Computed effects of successive mutations in an antibody Fv directed at a halobacterial output domain-containing protein

The target was a halobacterial output domain-containing protein from Halobacteriales, and the sequence used may be one domain of it: MGGETLRRAGIRLEEASETVENGLISKRLARLADQCRSLADRDPDADQLARLETTIRSASRRLDGDVAVTVRRAGQDVVVYRDQRE
The starting binder was an antibody Fv, with each chain numbered sequentially from its first residue: VH: QVQLVQSGAEVRKPGASVTVSCKTSGYTFTDYAIVWVRQAPGQGLEWMGVISPSSGDSYFAQKFKGRVTLTRDTSTSTVFMELSSLRSDDTAIYYCARATNYSAKSYGHITFRFWGQGTLVTVSS VL: DIVMTQSPLSLPVTPGEAASISCRSSQSLLLSEVNTFLDWYLQKPGQSPQLLIYLVSDRKTGVPHRFSGSGSGTEFTLKISRVEAEDVGVYYCMQSTGPPTFGQGTKVEIK

The two are predicted to dock like this:
């Protein structure tokens, strides 16, 4: 399982960041994508994962259409990753 | 905006070597692997190999081992593909693409999201 | 190497018709409980390939919803619910469970 699920979240967030027109939201999504990739390599603890989930969910609420769906799927990837480790 | 811009068309004789460059921009060069894919005239796509720009490590399709070399220059964000001992059936369009990896595997679990424009290499007597 | 076999290799369609392209792998692509690494690419005339679908069924952002992917194990399908003129080109499946390999391509054209 080695972090593939977190990398998938990062991939989805990066795709969303390249799609969103608002530059501030785009940069926030890109930072979240980087966090997912970094954490995938470092075996994050439950607090790091919970903060990541909350931040992704907050970002998705500011979006609509297909890009919001993509960001929500990334959030679900983080949940799946956490559940698989427990 | 992610871009991969390749060097221009090349003509070579059988037995020669060719180098195609792939200059990247719009992202952090060392964060993503670069793959090479070729397409002979009227044919499908064929994966050749992959390079990690951060380490320089490469993995090649078995068909191309011993003939292909991948290198990079991190100061110019450029990857180079050299194919040696050219044969007429090496005539093809050669593409670079940025790989998105789902795991730490050097060659698998990847998706090719961004592609260069292609470089025609013609090998003729 | 895992061999990917597409059918049909040529698919003439009338605009507005549905189209279906199959892709079969020589070995099961079930590697991980979460992910199957099967992509679909479109190469429009005179262009580089472009990603349509990754992980069997996930559309790349911006790809129209008329494109859908499905399948598991060794059998995969790309469907276009209503073909449009802009959909012409060659469609390739690609697996990356092992070293990447592509199907032969399916040429979709307007008849």
Structures and binding effects alike are model predictions, not measurements, and experiments might show something different.

Trial 1 combined three mutations: VH Tyr32 to Phe (CDR-H1), VH Arg98 to Trp (CDR-H3) and VL Thr61 to Asp (CDR-L2). Tyr32 had hydrogen-bonded to and packed against target Glu14, Arg98 had formed a salt bridge with the same residue, and Thr61 had hydrogen-bonded to target Glu15 and packed against Thr19. The combination was computed to be strongly unfavorable, and the starting design was retained. The variant could not be placed reliably, so no new contacts can be described. A likely reason is charge: Trp removed a positive group facing Glu14, while Asp added a negative one near Glu15.

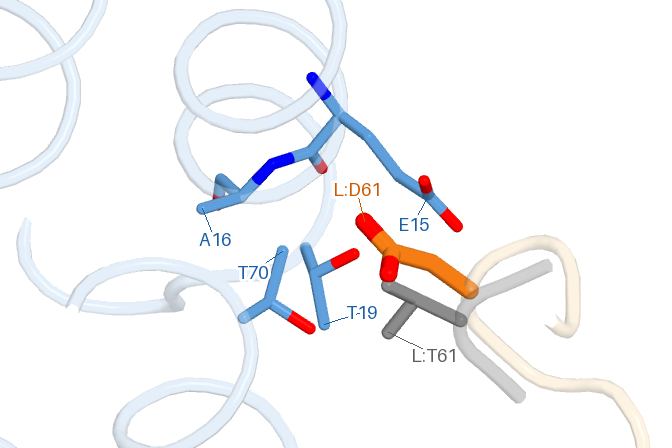
Close-up of VL Thr61 to Asp, with the variant laid onto the earlier design's pose; the old side chain is gray, the new one orange, and target residues Glu15, Ala16, Thr19 and Thr70 blue. These views use one predicted model apiece and draw its polar contacts as dashes; some don't hold up in repeat predictions, and the text doesn't count them.

Trial 2 made a single mutation, VL Val34 to Gly in CDR-L1. Val34 had made only slight contact with target Thr5 and Arg8. The change was predicted to boost binding greatly, and it was carried forward. Gly34 itself did little more than graze target Glu4. Elsewhere, VH Asn101 now packed against target Arg37, VH His109 against Arg7 and VL Leu31 against Glu4, while VH Tyr102 lost its packing on Ile11. Glycine is small and flexible, which may have let the surrounding loops settle differently.

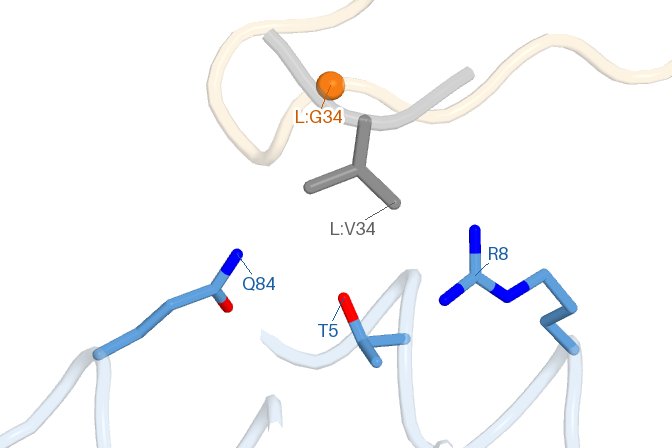
Close-up of VL Val34 to Gly, with target residues Thr5, Arg8 and Gln84.

Trial 3 tested VL Glu33 to Asp, also in CDR-L1. In the best design so far, the Glu33 side chain hydrogen-bonded to Thr5 and to the target backbone at Gly3, Glu4 and Thr5, despite the like charge of nearby Glu4. The mutation was computed to be strongly unfavorable and was not kept. Asp33 retained a backbone hydrogen bond to Gln84 and the proximity to Glu4, but none of those side-chain hydrogen bonds. The shorter acid probably could not reach the same partners.

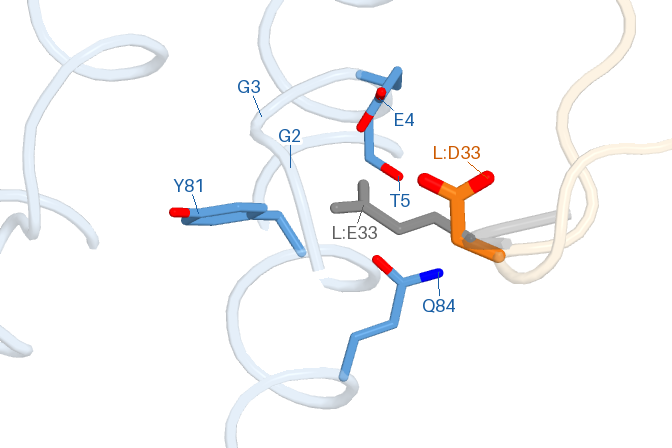
Close-up of VL Glu33 to Asp, with target residues Gly2, Gly3, Glu4, Thr5, Tyr81 and Gln84.

Trial 4 joined VH Asn101 to Lys and VH Ser103 to Thr, both in CDR-H3, with VL Glu33 to Asp. Asn101 had hydrogen-bonded to and packed on target Arg37, Ser103 had lightly touched Arg7 and Asp41, and Glu33 had held the contacts described in trial 3. Together they were predicted to diminish binding greatly, so the best design so far stood. Lys101 gained a salt bridge with target Asp34 but lay near the like-charged Arg37. Thr103 kept only slight contact with Arg7, and Asp33 reached the backbone of Glu4 and Thr5. Since Glu33 to Asp was strongly unfavorable alone, it may account for the loss; the VH mutations cannot be judged here.

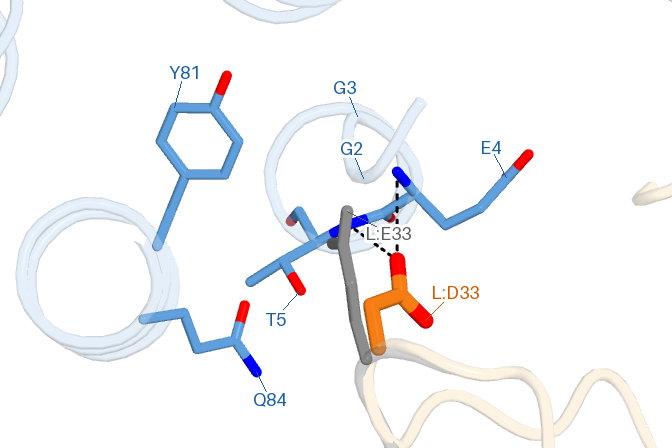
Close-up of VL Glu33 to Asp from this combination, with target residues Gly2, Gly3, Glu4, Thr5, Tyr81 and Gln84.

Trial 5 paired VH Arg98 to His with VL Ser32 to Glu in CDR-L1. Arg98 had formed salt bridges with target Glu14 and Glu18, and Ser32 had hydrogen-bonded to Glu4. The pair was computed to be strongly unfavorable and was dropped. The model gave no dependable placement to read contacts from. Both mutations probably worsened the charge balance beside acidic target residues, though neither was isolated.

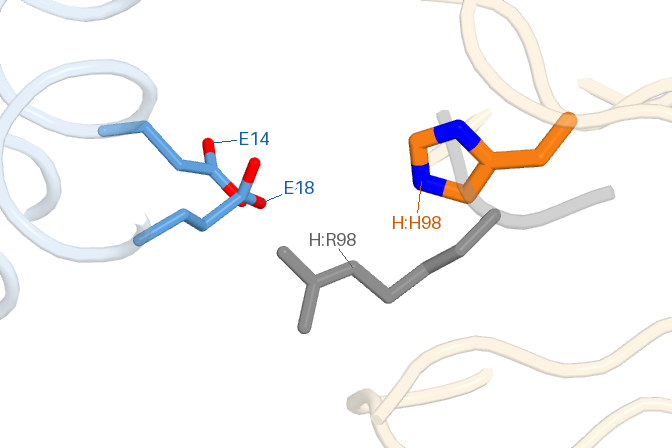
Close-up of VH Arg98 to His, with target residues Glu14 and Glu18.

Trial 6 changed only VH Tyr32, to His. Tyr32 had packed against target Glu14. The mutation was computed to be essentially neutral, and the best design so far was left unchanged. His32 still packed on Glu14 and added a hydrogen bond to it. Both side chains are aromatic and can hydrogen-bond, which may explain why the exchange was tolerated.

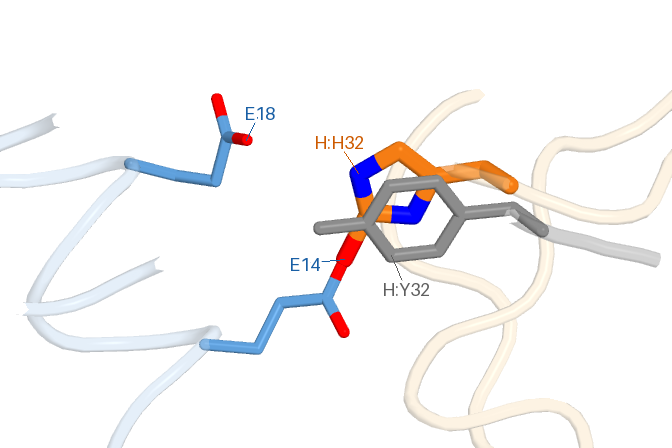
Close-up of VH Tyr32 to His, with target residues Glu14 and Glu18.

Trial 7 replaced VL Phe37 in CDR-L1 with His. Phe37 had packed against target Glu4, Arg8 and Ile11. This was predicted to diminish binding, and Phe37 was kept. His37 made only slight contact with Glu4 and Ile11, and the packing of VH His109 on Arg7 and of VL Leu31 on Glu4 was also lost. Histidine is smaller and more polar than phenylalanine, so it probably suited Ile11 less well.

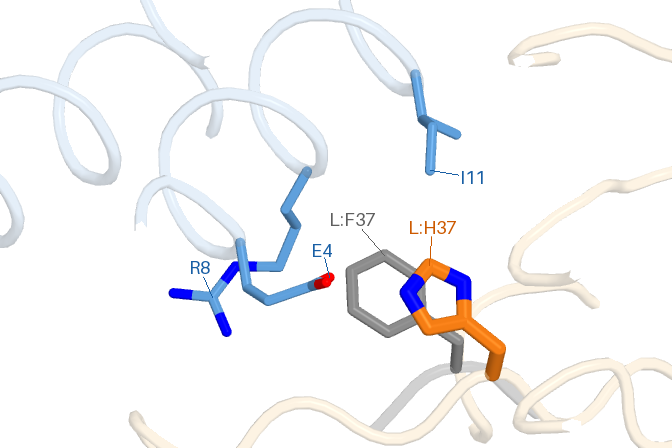
Close-up of VL Phe37 to His, with target residues Glu4, Arg8 and Ile11.

Trial 8 combined VH Thr100 to Val in CDR-H3 with VL Glu33 to Asp. Thr100 had packed against target Glu14, and Glu33 had made its network around Glu4, Thr5 and Gln84. The pair was computed to be strongly unfavorable and was not adopted. Val100 packed on Ile11 instead, while Asp33 kept little beyond a backbone hydrogen bond to Gln84. The shortened acid may again explain much of the loss, leaving the effect of Val100 open.

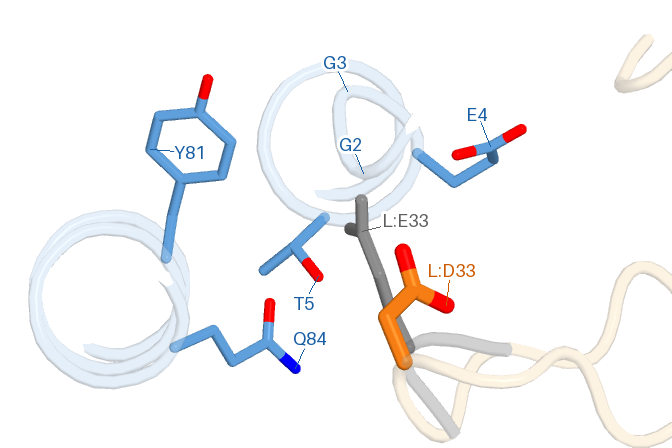
Close-up of VL Glu33 to Asp from this pair, with target residues Gly2, Gly3, Glu4, Thr5, Tyr81 and Gln84.

Trial 9 joined VH Tyr102 to Thr in CDR-H3 with VL Phe37 to His. Tyr102 had only skimmed target Arg37, whereas Phe37 had packed on Glu4, Arg8 and Ile11. Binding was predicted to diminish, and neither mutation was kept. Thr102 had no steady contact with the target. His37 hydrogen-bonded to Glu4 but no longer packed on Ile11. Loss of that greasy aromatic contact is a plausible cause, in line with trial 7.

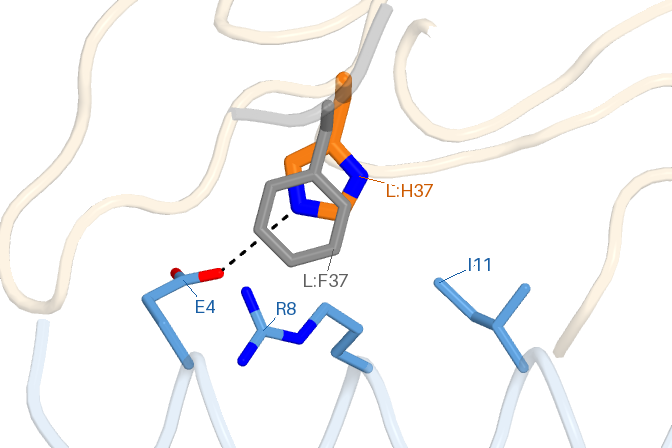
Close-up of VL Phe37 to His from this pair, with target residues Glu4, Arg8 and Ile11.

Trial 10 brought together VH Asn101 to Lys, VL Asn35 to Thr (CDR-L1) and VL Lys60 to Arg (CDR-L2). Asn101 had contacted target Arg37, Asn35 had hydrogen-bonded to Glu4, Thr5 and Arg8, and Lys60 had lightly touched Glu15. The set was predicted to boost binding, and all three mutations were carried forward. Lys101 formed a salt bridge with Asp34, and its backbone hydrogen-bonded to Glu14. Thr35 still packed on Glu4 and Arg8 but hydrogen-bonded only to Arg8, and Arg60 stayed at the margin near Glu15. The new Lys101 to Asp34 charge pair may have helped, but no single mutation can be credited.

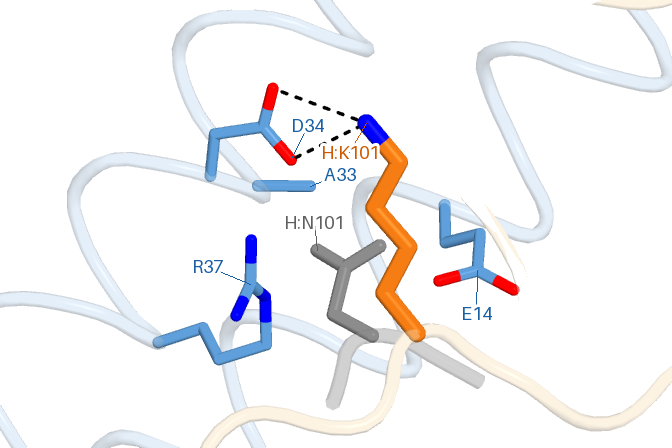
Close-up of VH Asn101 to Lys, with target residues Glu14, Ala33, Asp34 and Arg37.

Trial 11 returned to VL Glu33 to Asp, alone, in the new background. Glu33 now hydrogen-bonded to target Thr5, packed on Val80 and Gln84, and formed a salt bridge with Arg85. The mutation was computed to be unfavorable, and Glu33 remained. Asp33 hydrogen-bonded around Glu4 and Thr5 but lost Val80 and Arg85. The shorter side chain probably drew the acid away from a positive partner and towards like-charged Glu4.

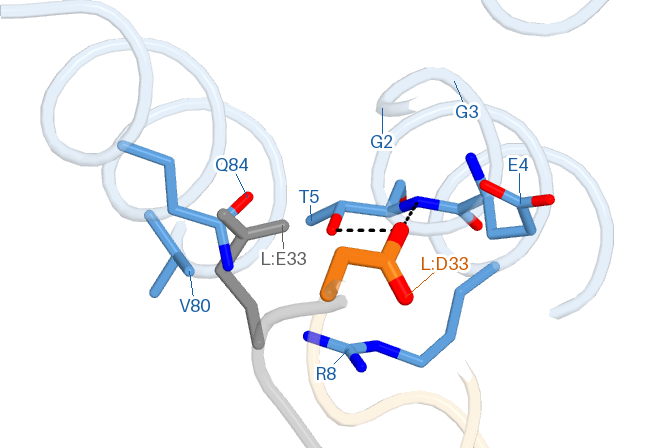
Close-up of VL Glu33 to Asp, with target residues Gly2, Gly3, Glu4, Thr5, Arg8, Val80 and Gln84.

Trial 12 combined VH Phe114 to Ile in CDR-H3 with VL Tyr54 to Val in the framework. Phe114 had packed against target Glu18, and Tyr54 against Ile11 and Glu15. The pair was predicted to diminish binding greatly and was rejected. Neither replacement held a steady contact, although VH Arg113 gained a salt bridge with Glu18. The smaller, non-aromatic side chains probably left contact surface unfilled; the two effects were not separated.

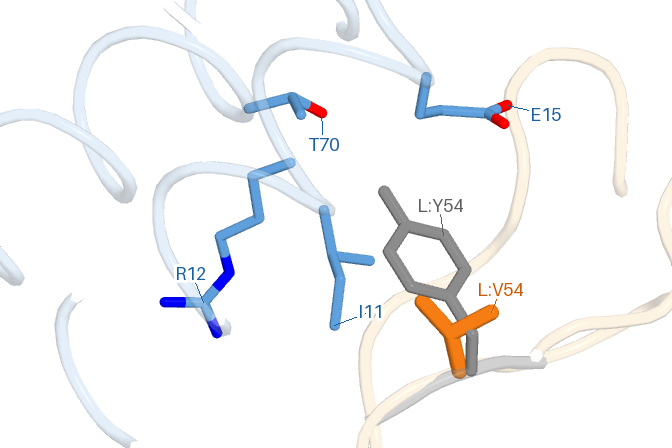
Close-up of VL Tyr54 to Val, with target residues Ile11, Arg12, Glu15 and Thr70.

Trial 13 combined VH Ala104 to Thr (CDR-H3), VL Tyr54 to Phe and VL Arg60 to Ser. Ala104 had lightly touched target Arg7 and Asp41, Tyr54 had packed on Ile11 and Glu15, and Arg60 had grazed Glu15. The trio was computed to be unfavorable, so the best design so far was kept. Phe54 packed on Ile11, Arg12 and Glu15, Ser60 still brushed Glu15, and Thr104 had no steady contact. These contacts do not clearly explain the result.

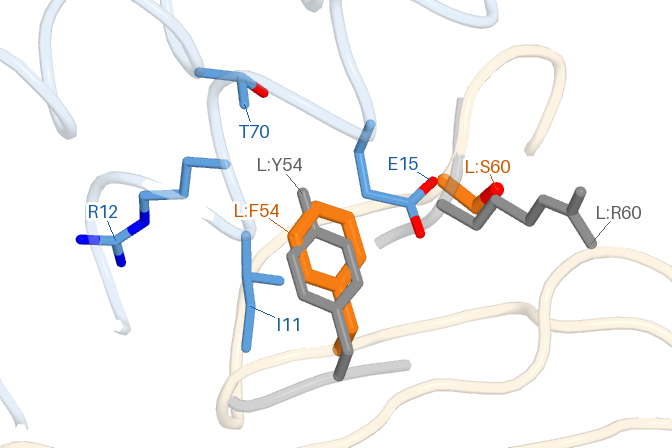
Close-up of VL Tyr54 to Phe and VL Arg60 to Ser, with target residues Ile11, Arg12, Glu15 and Thr70.

Trial 14 joined VH Tyr32 to Pro, VL Glu33 to Asp and VL Tyr54 to Arg. Tyr32 had packed on target Glu14 and hydrogen-bonded to Glu18, Glu33 had engaged Thr5, Val80, Gln84 and Arg85, and Tyr54 had packed on Ile11 and Glu15. The combination was computed to be strongly unfavorable and was set aside. The binder shifted on the target: Pro32 lost contact, Asp33 paired with Arg7, and Arg54 formed a salt bridge with Glu15. VH Lys101 lost its salt bridge with Asp34, which may have contributed, but the causes cannot be separated.

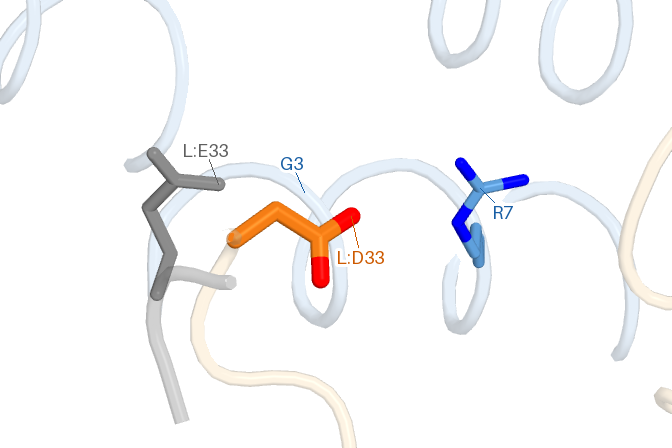
Close-up of VL Glu33 to Asp, with the old binder laid onto the new pose and target residues Gly3 and Arg7.

Trial 15 tested VH Thr100 to Val alone. Thr100 had packed against target Ile11 and Glu14. The mutation was predicted to diminish binding, and Thr100 was retained. Val100 made only slight contact with Glu14, and the backbone hydrogen bond from VH Lys101 to Glu14 disappeared. Valine replaces a polar hydroxyl with a methyl group, which is probably less suitable beside a charged glutamate.

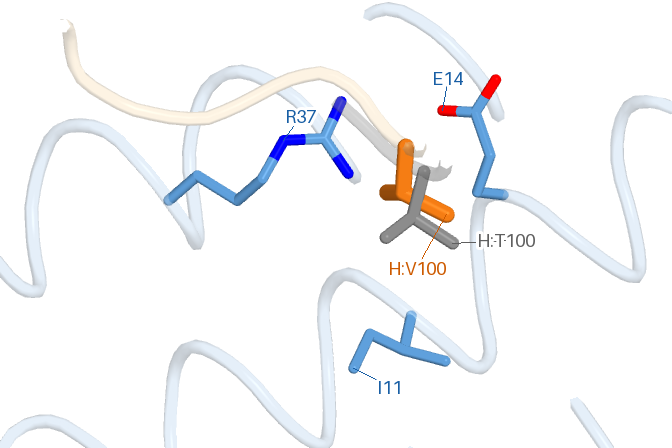
Close-up of VH Thr100 to Val, with target residues Ile11, Glu14 and Arg37.

Trial 16 combined VH Tyr32 to His, VH Ser103 to Thr and VL Glu33 to Asp. Tyr32 had contacted target Glu14 and Glu18, Ser103 had packed on Arg37, and Glu33 had held Thr5, Val80, Gln84 and Arg85. The set was computed to be unfavorable and was not carried forward. His32 only grazed Glu14, Thr103 lost steady contact, and Asp33 turned to Glu4 and Thr5. Shortening Glu33, unfavorable alone in this background, may be enough to explain the loss.

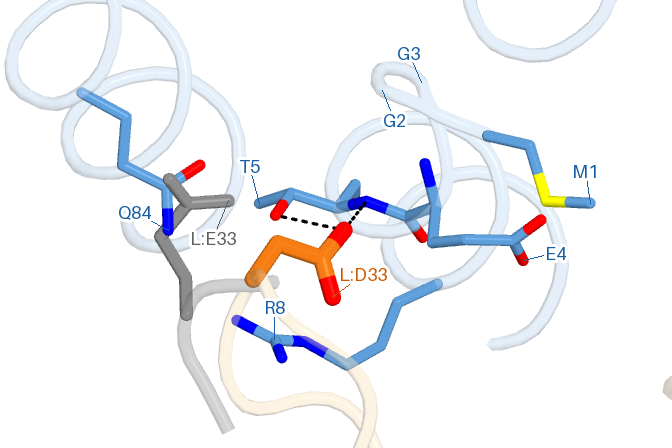
Close-up of VL Glu33 to Asp from this combination, with target residues Met1, Gly2, Gly3, Glu4, Thr5, Arg8 and Gln84.

Trial 17 paired VH Tyr32 to His with VH Ser54 to Asp in CDR-H2. Tyr32 had packed on target Glu14 and hydrogen-bonded to Glu18, while Ser54 had no steady target contact. The pair was predicted to boost binding, and both mutations were carried forward. His32 lay lightly against Glu14 and Glu18, Asp54 still did not engage the target, and VH Arg98 gained a salt bridge with Glu14. That charge pair may have helped, but the contacts do not show which mutation was responsible.

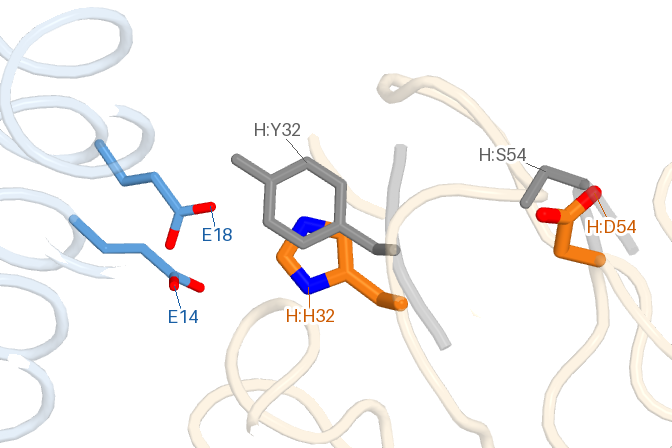
Close-up of VH Tyr32 to His and VH Ser54 to Asp, with target residues Glu14 and Glu18.

Trial 18 joined VH Thr100 to Val with VL Glu33 to Asp. Thr100 had packed on target Ile11 and Glu14, and Glu33 had hydrogen-bonded to Thr5 and packed on Val80 and Gln84. The pair was computed to be strongly unfavorable and was not adopted. Val100 kept its packing, but Asp33 moved to Glu4 and Thr5 and lost Val80. Each mutation had been unfavorable alone in the preceding background, so both may have contributed.

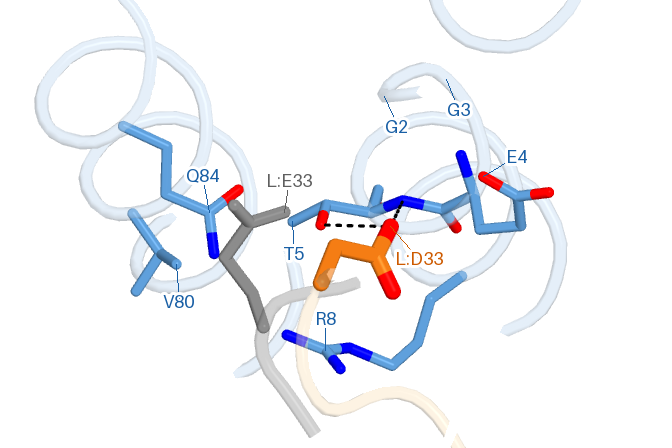
Close-up of VL Glu33 to Asp from this pair, with target residues Gly2, Gly3, Glu4, Thr5, Arg8, Val80 and Gln84.

The best design overall was the one from trial 17, computed to be far more favorable than the starting design: VH: QVQLVQSGAEVRKPGASVTVSCKTSGYTFTDHAIVWVRQAPGQGLEWMGVISPDSGDSYFAQKFKGRVTLTRDTSTSTVFMELSSLRSDDTAIYYCARATKYSAKSYGHITFRFWGQGTLVTVSS VL: DIVMTQSPLSLPVTPGEAASISCRSSQSLLLSEGTTFLDWYLQKPGQSPQLLIYLVSDRRTGVPHRFSGSGSGTEFTLKISRVEAEDVGVYYCMQSTGPPTFGQGTKVEIK

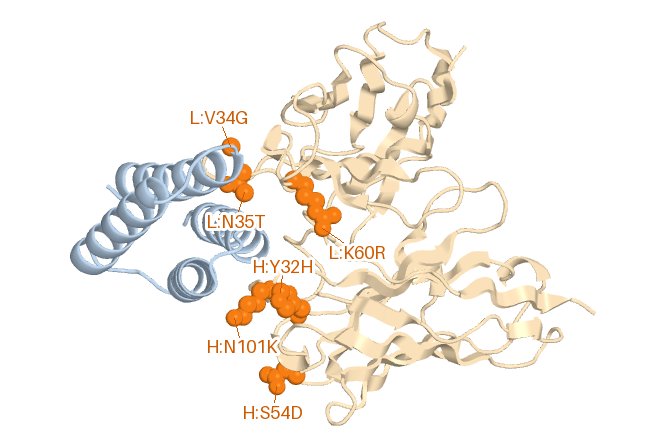
The whole final complex, with the target pale blue, the binder pale orange, and the side chains that differ from the start shown as orange spheres.

Taken together, the predictions favor a binder that matches the target's alternating charges while covering Ile11. On the VH side, target Glu14, Glu15 and Glu18 call for positive side chains, supplied by Arg98 and Arg113; both combinations that replaced Arg98 were strongly unfavorable, though it was never changed alone. Position 100 favors Thr over Val. Lys101 can pair with target Asp34, but its benefit was seen only alongside other mutations. At position 32, His was neutral alone and part of a favorable pair.

On the VL side, position 33 favors the full length of Glu: Asp was unfavorable both times it was tested alone and in every combination. Gly34 brought a large predicted gain on its own. Phe37 should stay aromatic and nonpolar against Ile11, since His was unfavorable there. Tyr54 also covers Ile11, and every combination that replaced it was unfavorable, but its own share is unresolved. Asp58 suits target Arg12 and Arg73, and Thr61 suits Glu15 and Thr19. What the predictions advise against is added negative charge near target Glu4 or Glu15, a shortened acid at VL 33, and loss of the hydrophobic cover over Ile11.